# Tuning a minibinder against an LprI-like domain

The target is the lysozyme inhibitor LprI-like N-terminal domain-containing protein from Alphaproteobacteria: MRGLLVAALILPWPAMAQNLVFDIAPVETCLATGGGQMCPGLAAEACINATSDGYTTVGMGACTDYERAVWDRWLNEEYQALMIKLKAQDAEAMSYAPKQADALREMQRAWIGFRDAKCAYVASQWGGGTGAGPASVSCHLHETASQLFYLQSSQFGE

The starting binder has 80 residues: RRLKLSPELLARMRAFLKRMKAAYRRRHGGDGDDDDDDEEAFLNSDAARFFYAFFRHRFELHNHDFSEEEFRELYRELLQ

Predicted structure:
């Protein structure tokens, strides 16, 4: 049976995570209707509600991690598409103009460092309690979604 | 001082808290009529602190206008 999505590979938590009911559709619907910054977290919330042990720290963390992974994929796709576009623009720019693709790359690398540090700080506030992992994942989800929104709106004339 | 909360946002927050409370009660209240579980026991638990942190991030209220005490008050007011 391949219906469990090889869940053991993407769920670091105990076997309860193997029974998650996750669907990205709530986020996709929210985005399609103009929900914007209110949309991150909706699929995690639906997963938590639909999963029999969802309202535990383990369940909430696992459901949130599934949605975080979708936002991560979307961010990487947007970054790659934007990089291609900026390289084409750079090739047509005057030789003395700053290279936009290099600036995007450096910004994104700095953002990754910031995200990791911020979310480590958030997790540290739990003092090693059971909520630290889920708090870190929630922080990653929201930071990643915010960065995607920024990249989507960052160009002049679009 | 407090973020101005739209009626739409409040409705979403209430719906989330209702589902959270129902799920918590089902796991803890289903074992007995005695109901060892009460709202204050939940609100003083590590689980409630996690729900507060998750709630703040979910609704982006995490900087200075929605405290843990206000979360407790909202929980009591909107779901009682």

The site is mostly helical, with nonpolar target residues such as I48, M60, W126 and P134 beside polar ones such as E45, N49, T57, Q125, S138 and H142. Target loops add M38, Y55 and T130. All structures and binding outcomes here are computed predictions, with no assay behind them.

Each variant is compared with the working design, the best one so far. The starting binder has no reliable docked pose.

## 1. Position 51

In silico, F to Y at position 51 should leave affinity about where it is. The substitution adds a hydroxyl to a ring in the binder's helix 3. Neither version docks convincingly, and F51 stays.

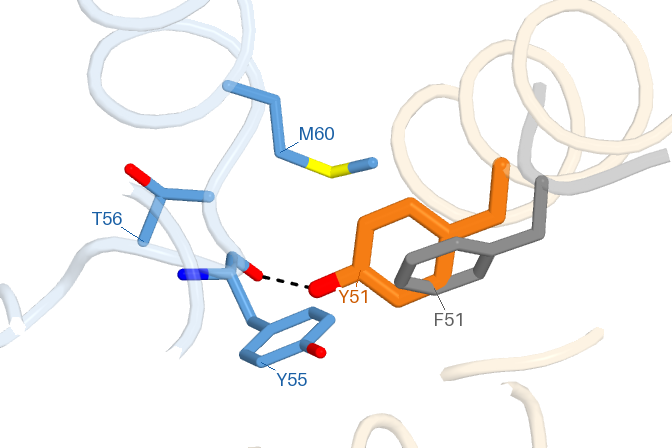
F to Y at position 51 near target Y55, T56 and M60, with the old side chain gray, the new one orange and target residues blue. Dashes in these pictures mark polar contacts in a single prediction; the description keeps to bonds found in a majority of the models.

## 2. Position 57

For H to T at position 57, the affinity prediction shows no real departure from the working design. A small hydroxyl-bearing side chain replaces an imidazole in helix 3, but the pose remains uncertain. Binder H57 is kept.

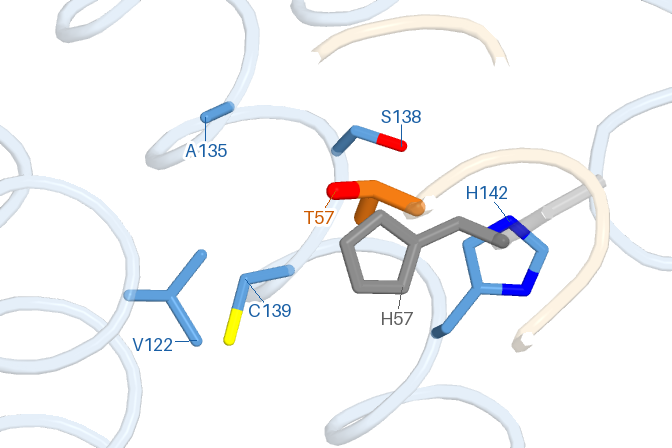
H to T at position 57, with target V122, S138 and H142.

## 3. Positions 16 and 54

Carrying F to N at position 16 and F to L at position 54, the binder is predicted to bind much as before. Helices 1 and 3 each lose an aromatic ring, with no dependable pose emerging. Neither substitution is kept.

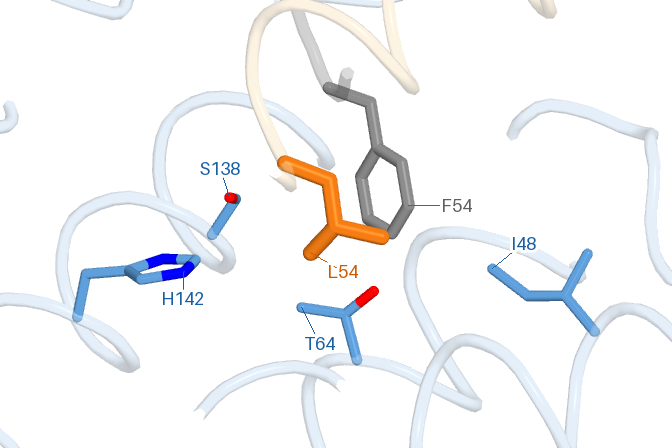
F to L at position 54, with target I48, T64, S138 and H142.

## 4. Position 51

With F to E at position 51, computed binding comes out weaker than for the working design. There are no trustworthy contacts to explain this. Since tyrosine is tolerated here, the position may need a ring or dislike a charge. F51 stays.

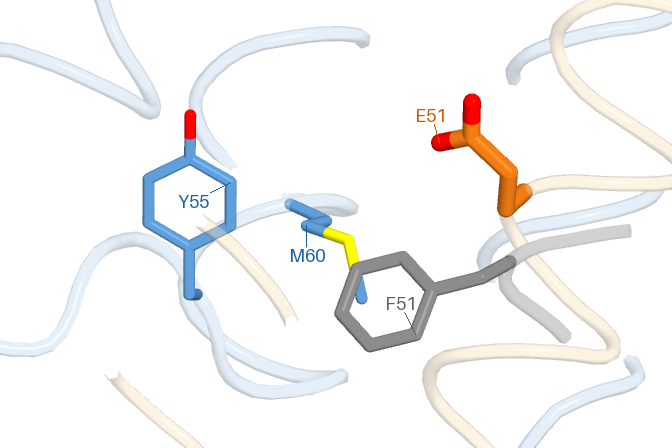
F to E at position 51, with target Y55 and M60.

## 5. Position 27

R to Q at position 27 gives no appreciable change in predicted binding. Removing this positive charge from helix 1 leaves the docking unresolved, and the substitution is dropped.

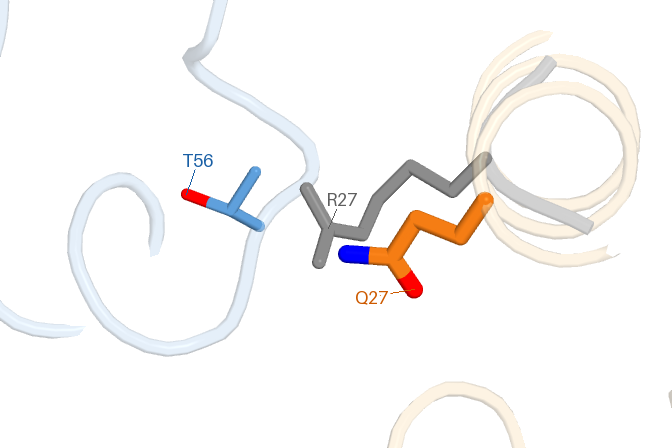
R to Q at position 27 near target T56, with the old binder laid onto the new pose.

## 6. Position 54

With F to H at position 54, the modelled interaction gains strength over the working design. A credible pose now appears. Binder H54, in helix 3, rests against target G41 and E45 and hydrogen bonds to E45, with a backbone-mediated hydrogen bond to target H142.

Histidine keeps a flat ring but adds nitrogens that can donate or accept hydrogen bonds. That probably suits this polar spot better than phenylalanine or the leucine of variant 3, although that variant also carries a second substitution. H54 joins the working design.

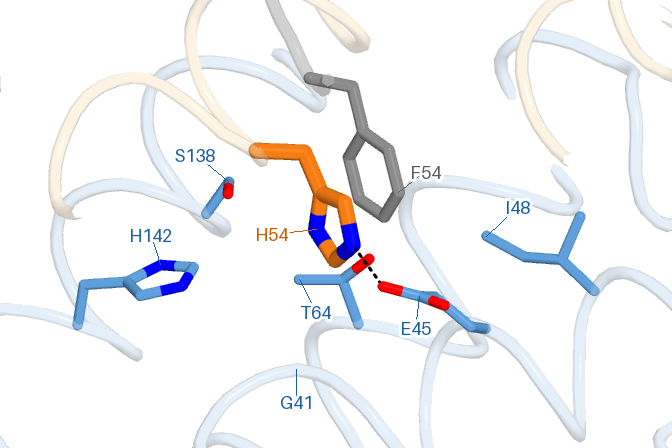
F to H at position 54, with target G41, E45, S138 and H142.

## 7. Positions 46 and 55

In silico, D to E at position 46 with F to E at position 55 should lower affinity. In the working design, these helix 3 residues only graze the target, D46 at T57 and F55 at E45. The variant loses its reliable pose.

A glutamate at 55 could repel target E45, and the longer acid at 46 could fit poorly, but the two effects cannot be separated. Both are discarded.

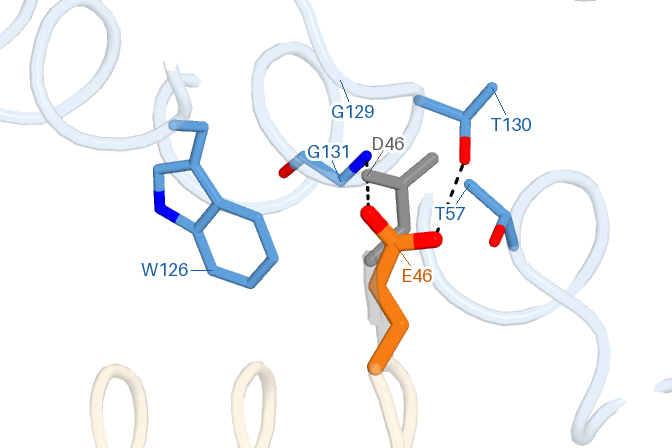
D to E at position 46, with target T57, W126 and T130.

## 8. Position 60

For E to L at position 60, predicted affinity stays level with the working design. Binder E60, in helix 3, forms a salt bridge with target K118 but also sits near the like charge of target E143. Leucine makes no lasting contact.

Elsewhere, binder H54 gains a hydrogen bond to target S138, while binder H57 loses one to target S146. The gains and losses may roughly cancel. E60 stays.

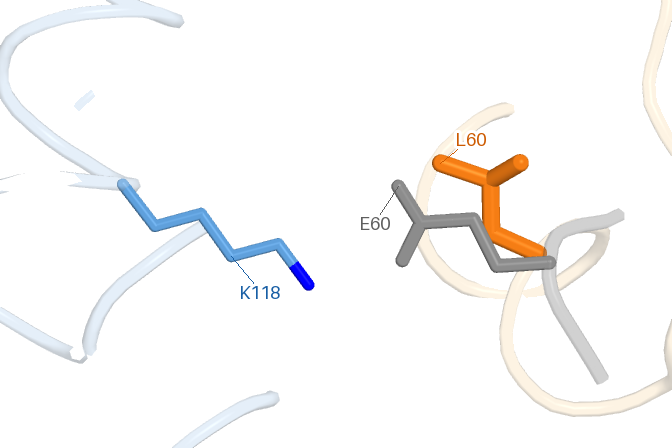
E to L at position 60, with target K118.

## 9. Positions 19 and 62

Carrying R to N at position 19 and H to Q at position 62, the binder is expected to bind more strongly than the working design. In helix 1, N19 does what arginine did, hydrogen bonding to target N49 and lying against target Y55. Position 62, in helix 3, has no persistent contact either way.

Two hydrogen bonds appear elsewhere, from binder D46 to target T130 and from binder H54 to target S138. The shorter residue at 19 may let the binder settle better, but neither substitution is tested alone. Both are carried forward.

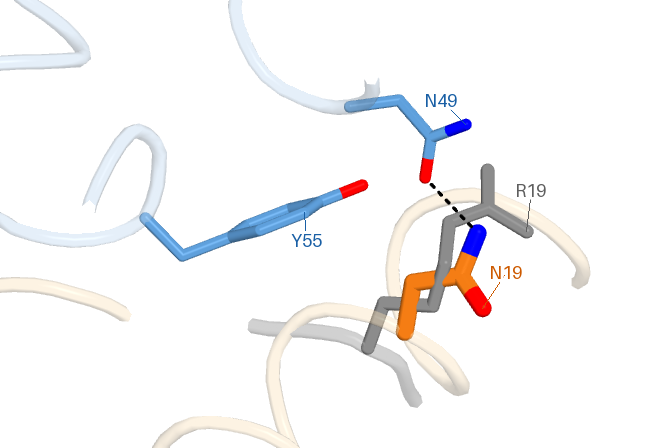
R to N at position 19, with target N49 and Y55.

## 10. Position 60

With E to P at position 60, computed binding comes out about equal to the working design. The salt bridge to target K118 disappears again, and proline makes no steady contact in its place.

Two very different replacements now remove this bridge at no clear cost, suggesting that it contributes little. Proline usually disturbs helices, so its tolerance here is no general rule. E60 is retained.

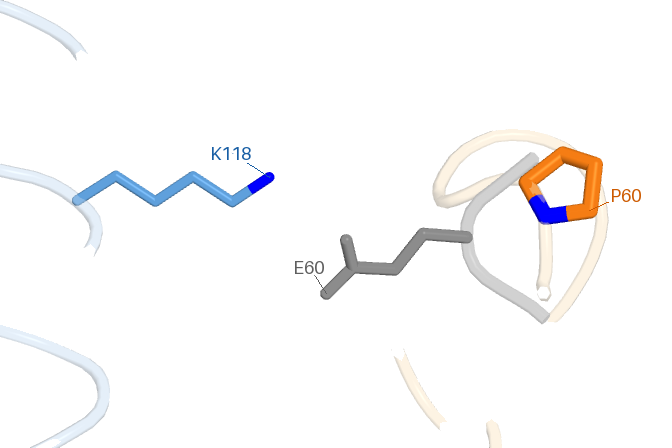
E to P at position 60, with target K118.

## 11. Position 20

M to A at position 20 gives a far better binder in the prediction. Both side chains sit against target Y55 from helix 1, so a single methyl group is enough to keep that contact.

Binder D46 gains a hydrogen bond to target T57, and binder H54 now leans on target H142, while binder F16 loses contact with target E45. A plausible reading is that methionine crowds Y55 and alanine lets both helices seat more snugly. A20 enters the working design.

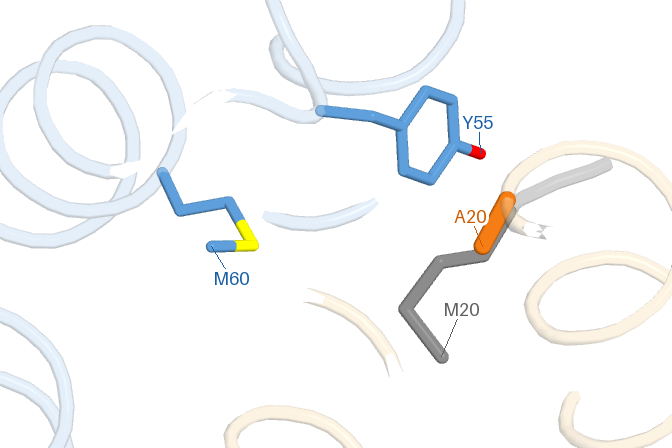
M to A at position 20, with target Y55 and M60.

## 12. Position 6

With S to P at position 6, the modelled interaction keeps about the strength of the working design. This binder loop residue goes from having no regular partner to touching target M38. The extra nonpolar contact apparently adds little, so S6 stays.

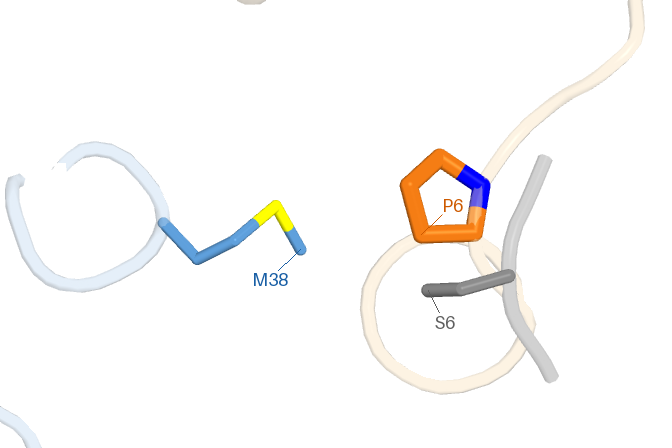
S to P at position 6, with target M38.

## 13. Positions 23, 46 and 50

In silico, A to E at position 23, D to G at position 46 and F to L at position 50 together should lower affinity sharply. The binder no longer docks reliably.

All three original residues touch the target. A23, in helix 1, lies against target Y55. In helix 3, D46 hydrogen bonds to target T57, and F50 fills a nonpolar patch formed by target I48, M60 and P134.

Glutamate could crowd Y55, glycine cannot make the side-chain hydrogen bond and may loosen the helix, and leucine covers less surface than phenylalanine. Any of these could contribute, and none is kept.

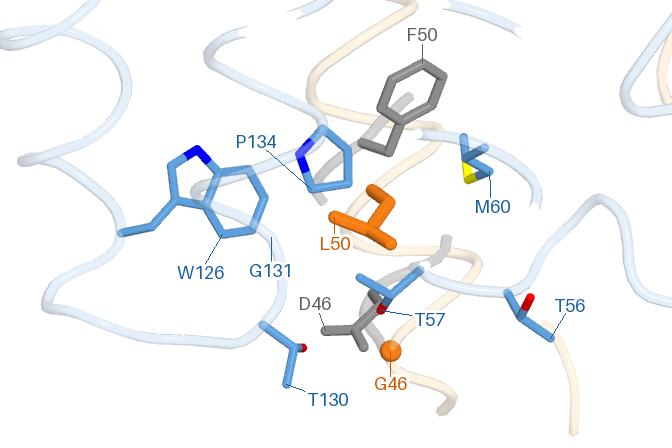
F to L at position 50 and D to G at position 46, with target T57, M60, T130 and P134.

## 14. Positions 8, 61 and 65

For E to A at position 8, L to A at position 61 and D to F at position 65, predicted affinity improves on the working design. Binder positions 8, in helix 1, and 65, in a loop, make no stable target contact before or after. Shortening L61 in helix 3 removes its contact with target Q37.

The contacts do not explain the gain. Losing two negative charges or some bulk might help, but no single substitution can take the credit. All three are carried forward.

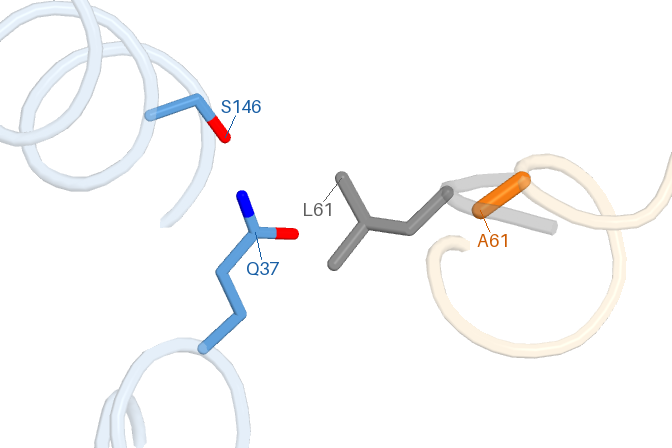
L to A at position 61, with target Q37 and S146.

## 15. Position 27

Carrying R to A at position 27, the binder is predicted to be little different from the working design. Arginine only brushes target Y55 and T56, and alanine loses even that. Binder D46 still touches target T57 but no longer hydrogen bonds to it.

As the earlier glutamine also suggests, position 27 seems to matter little. R27 stays.

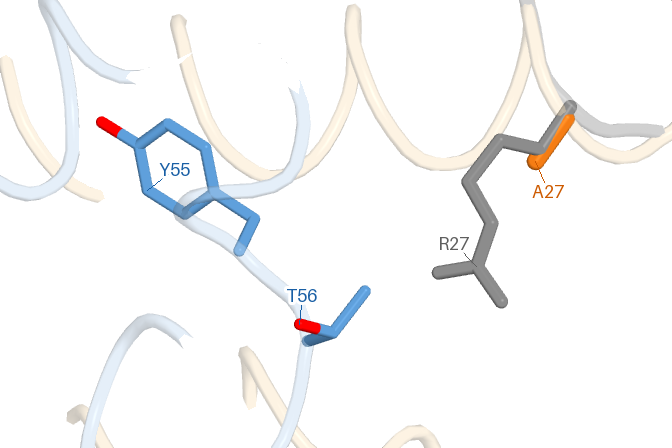
R to A at position 27, with target Y55 and T56.

## 16. Positions 52 and 56

With Y to I at position 52 and R to H at position 56, computed binding comes out weaker than for the working design. Both are in helix 3. Binder Y52 has no steady target contact, and isoleucine only skims target W126. Binder R56 hydrogen bonds to target Q125, a link the shorter histidine does not keep.

A salt bridge from binder E60 to target K118 returns without rescuing the variant. The lost Q125 bond is a reasonable suspect, though position 52 may also matter. Neither substitution is kept.

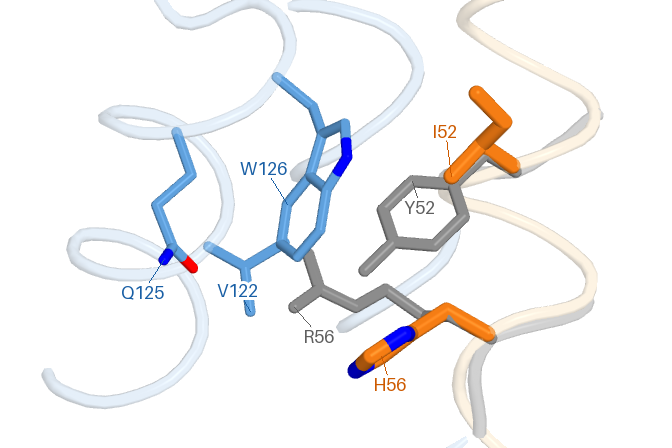
R to H at position 56 and Y to I at position 52, with target V122, Q125 and W126.

## What this target wants

The best design overall is variant 14, which combines the substitutions from variants 6, 9, 11 and 14: RRLKLSPALLARMRAFLKNAKAAYRRRHGGDGDDDDDDEEAFLNSDAARFFYAHFRHRFEAQNHFFSEEEFRELYRELLQ

It has a confidently modelled interface and is predicted to bind far better than the start.

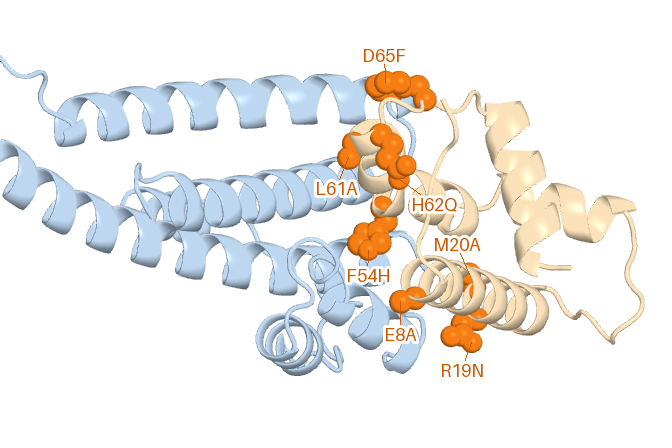
The final complex, with the target pale blue, the binder pale orange and side chains that differ from the start as orange spheres.

The predictions favor a binder whose helix 1 fits closely around target Y55, with F16 and N19 alongside small side chains at 20 and 23. The evidence for small size is strongest at 20. N19 also hydrogen bonds to target N49. Binder R12 forms a salt bridge with target E45, and L9 covers target M38, though neither position is varied here.

On helix 3, they favor a polar ring at 54 that hydrogen bonds to target E45 and S138. The modelled interface also uses an aromatic F50 against target I48, M60 and P134, a short acid at 46 for target T57 and T130, and a long donor at 56 for target Q125. These three are changed only in combinations, so their individual importance is less certain. Binder R49 and A53 meet target W126, H57 bonds to target H142, and R58 reaches the backbone of target Q37 and M38.

The predictions argue against methionine's bulk at binder position 20, a purely nonpolar residue at 54 and glutamate at 51, and more tentatively against glutamate at 23 or 55. The substitutions tried at 6, 27 and 60 make little computed difference, even when they add a contact or remove a salt bridge.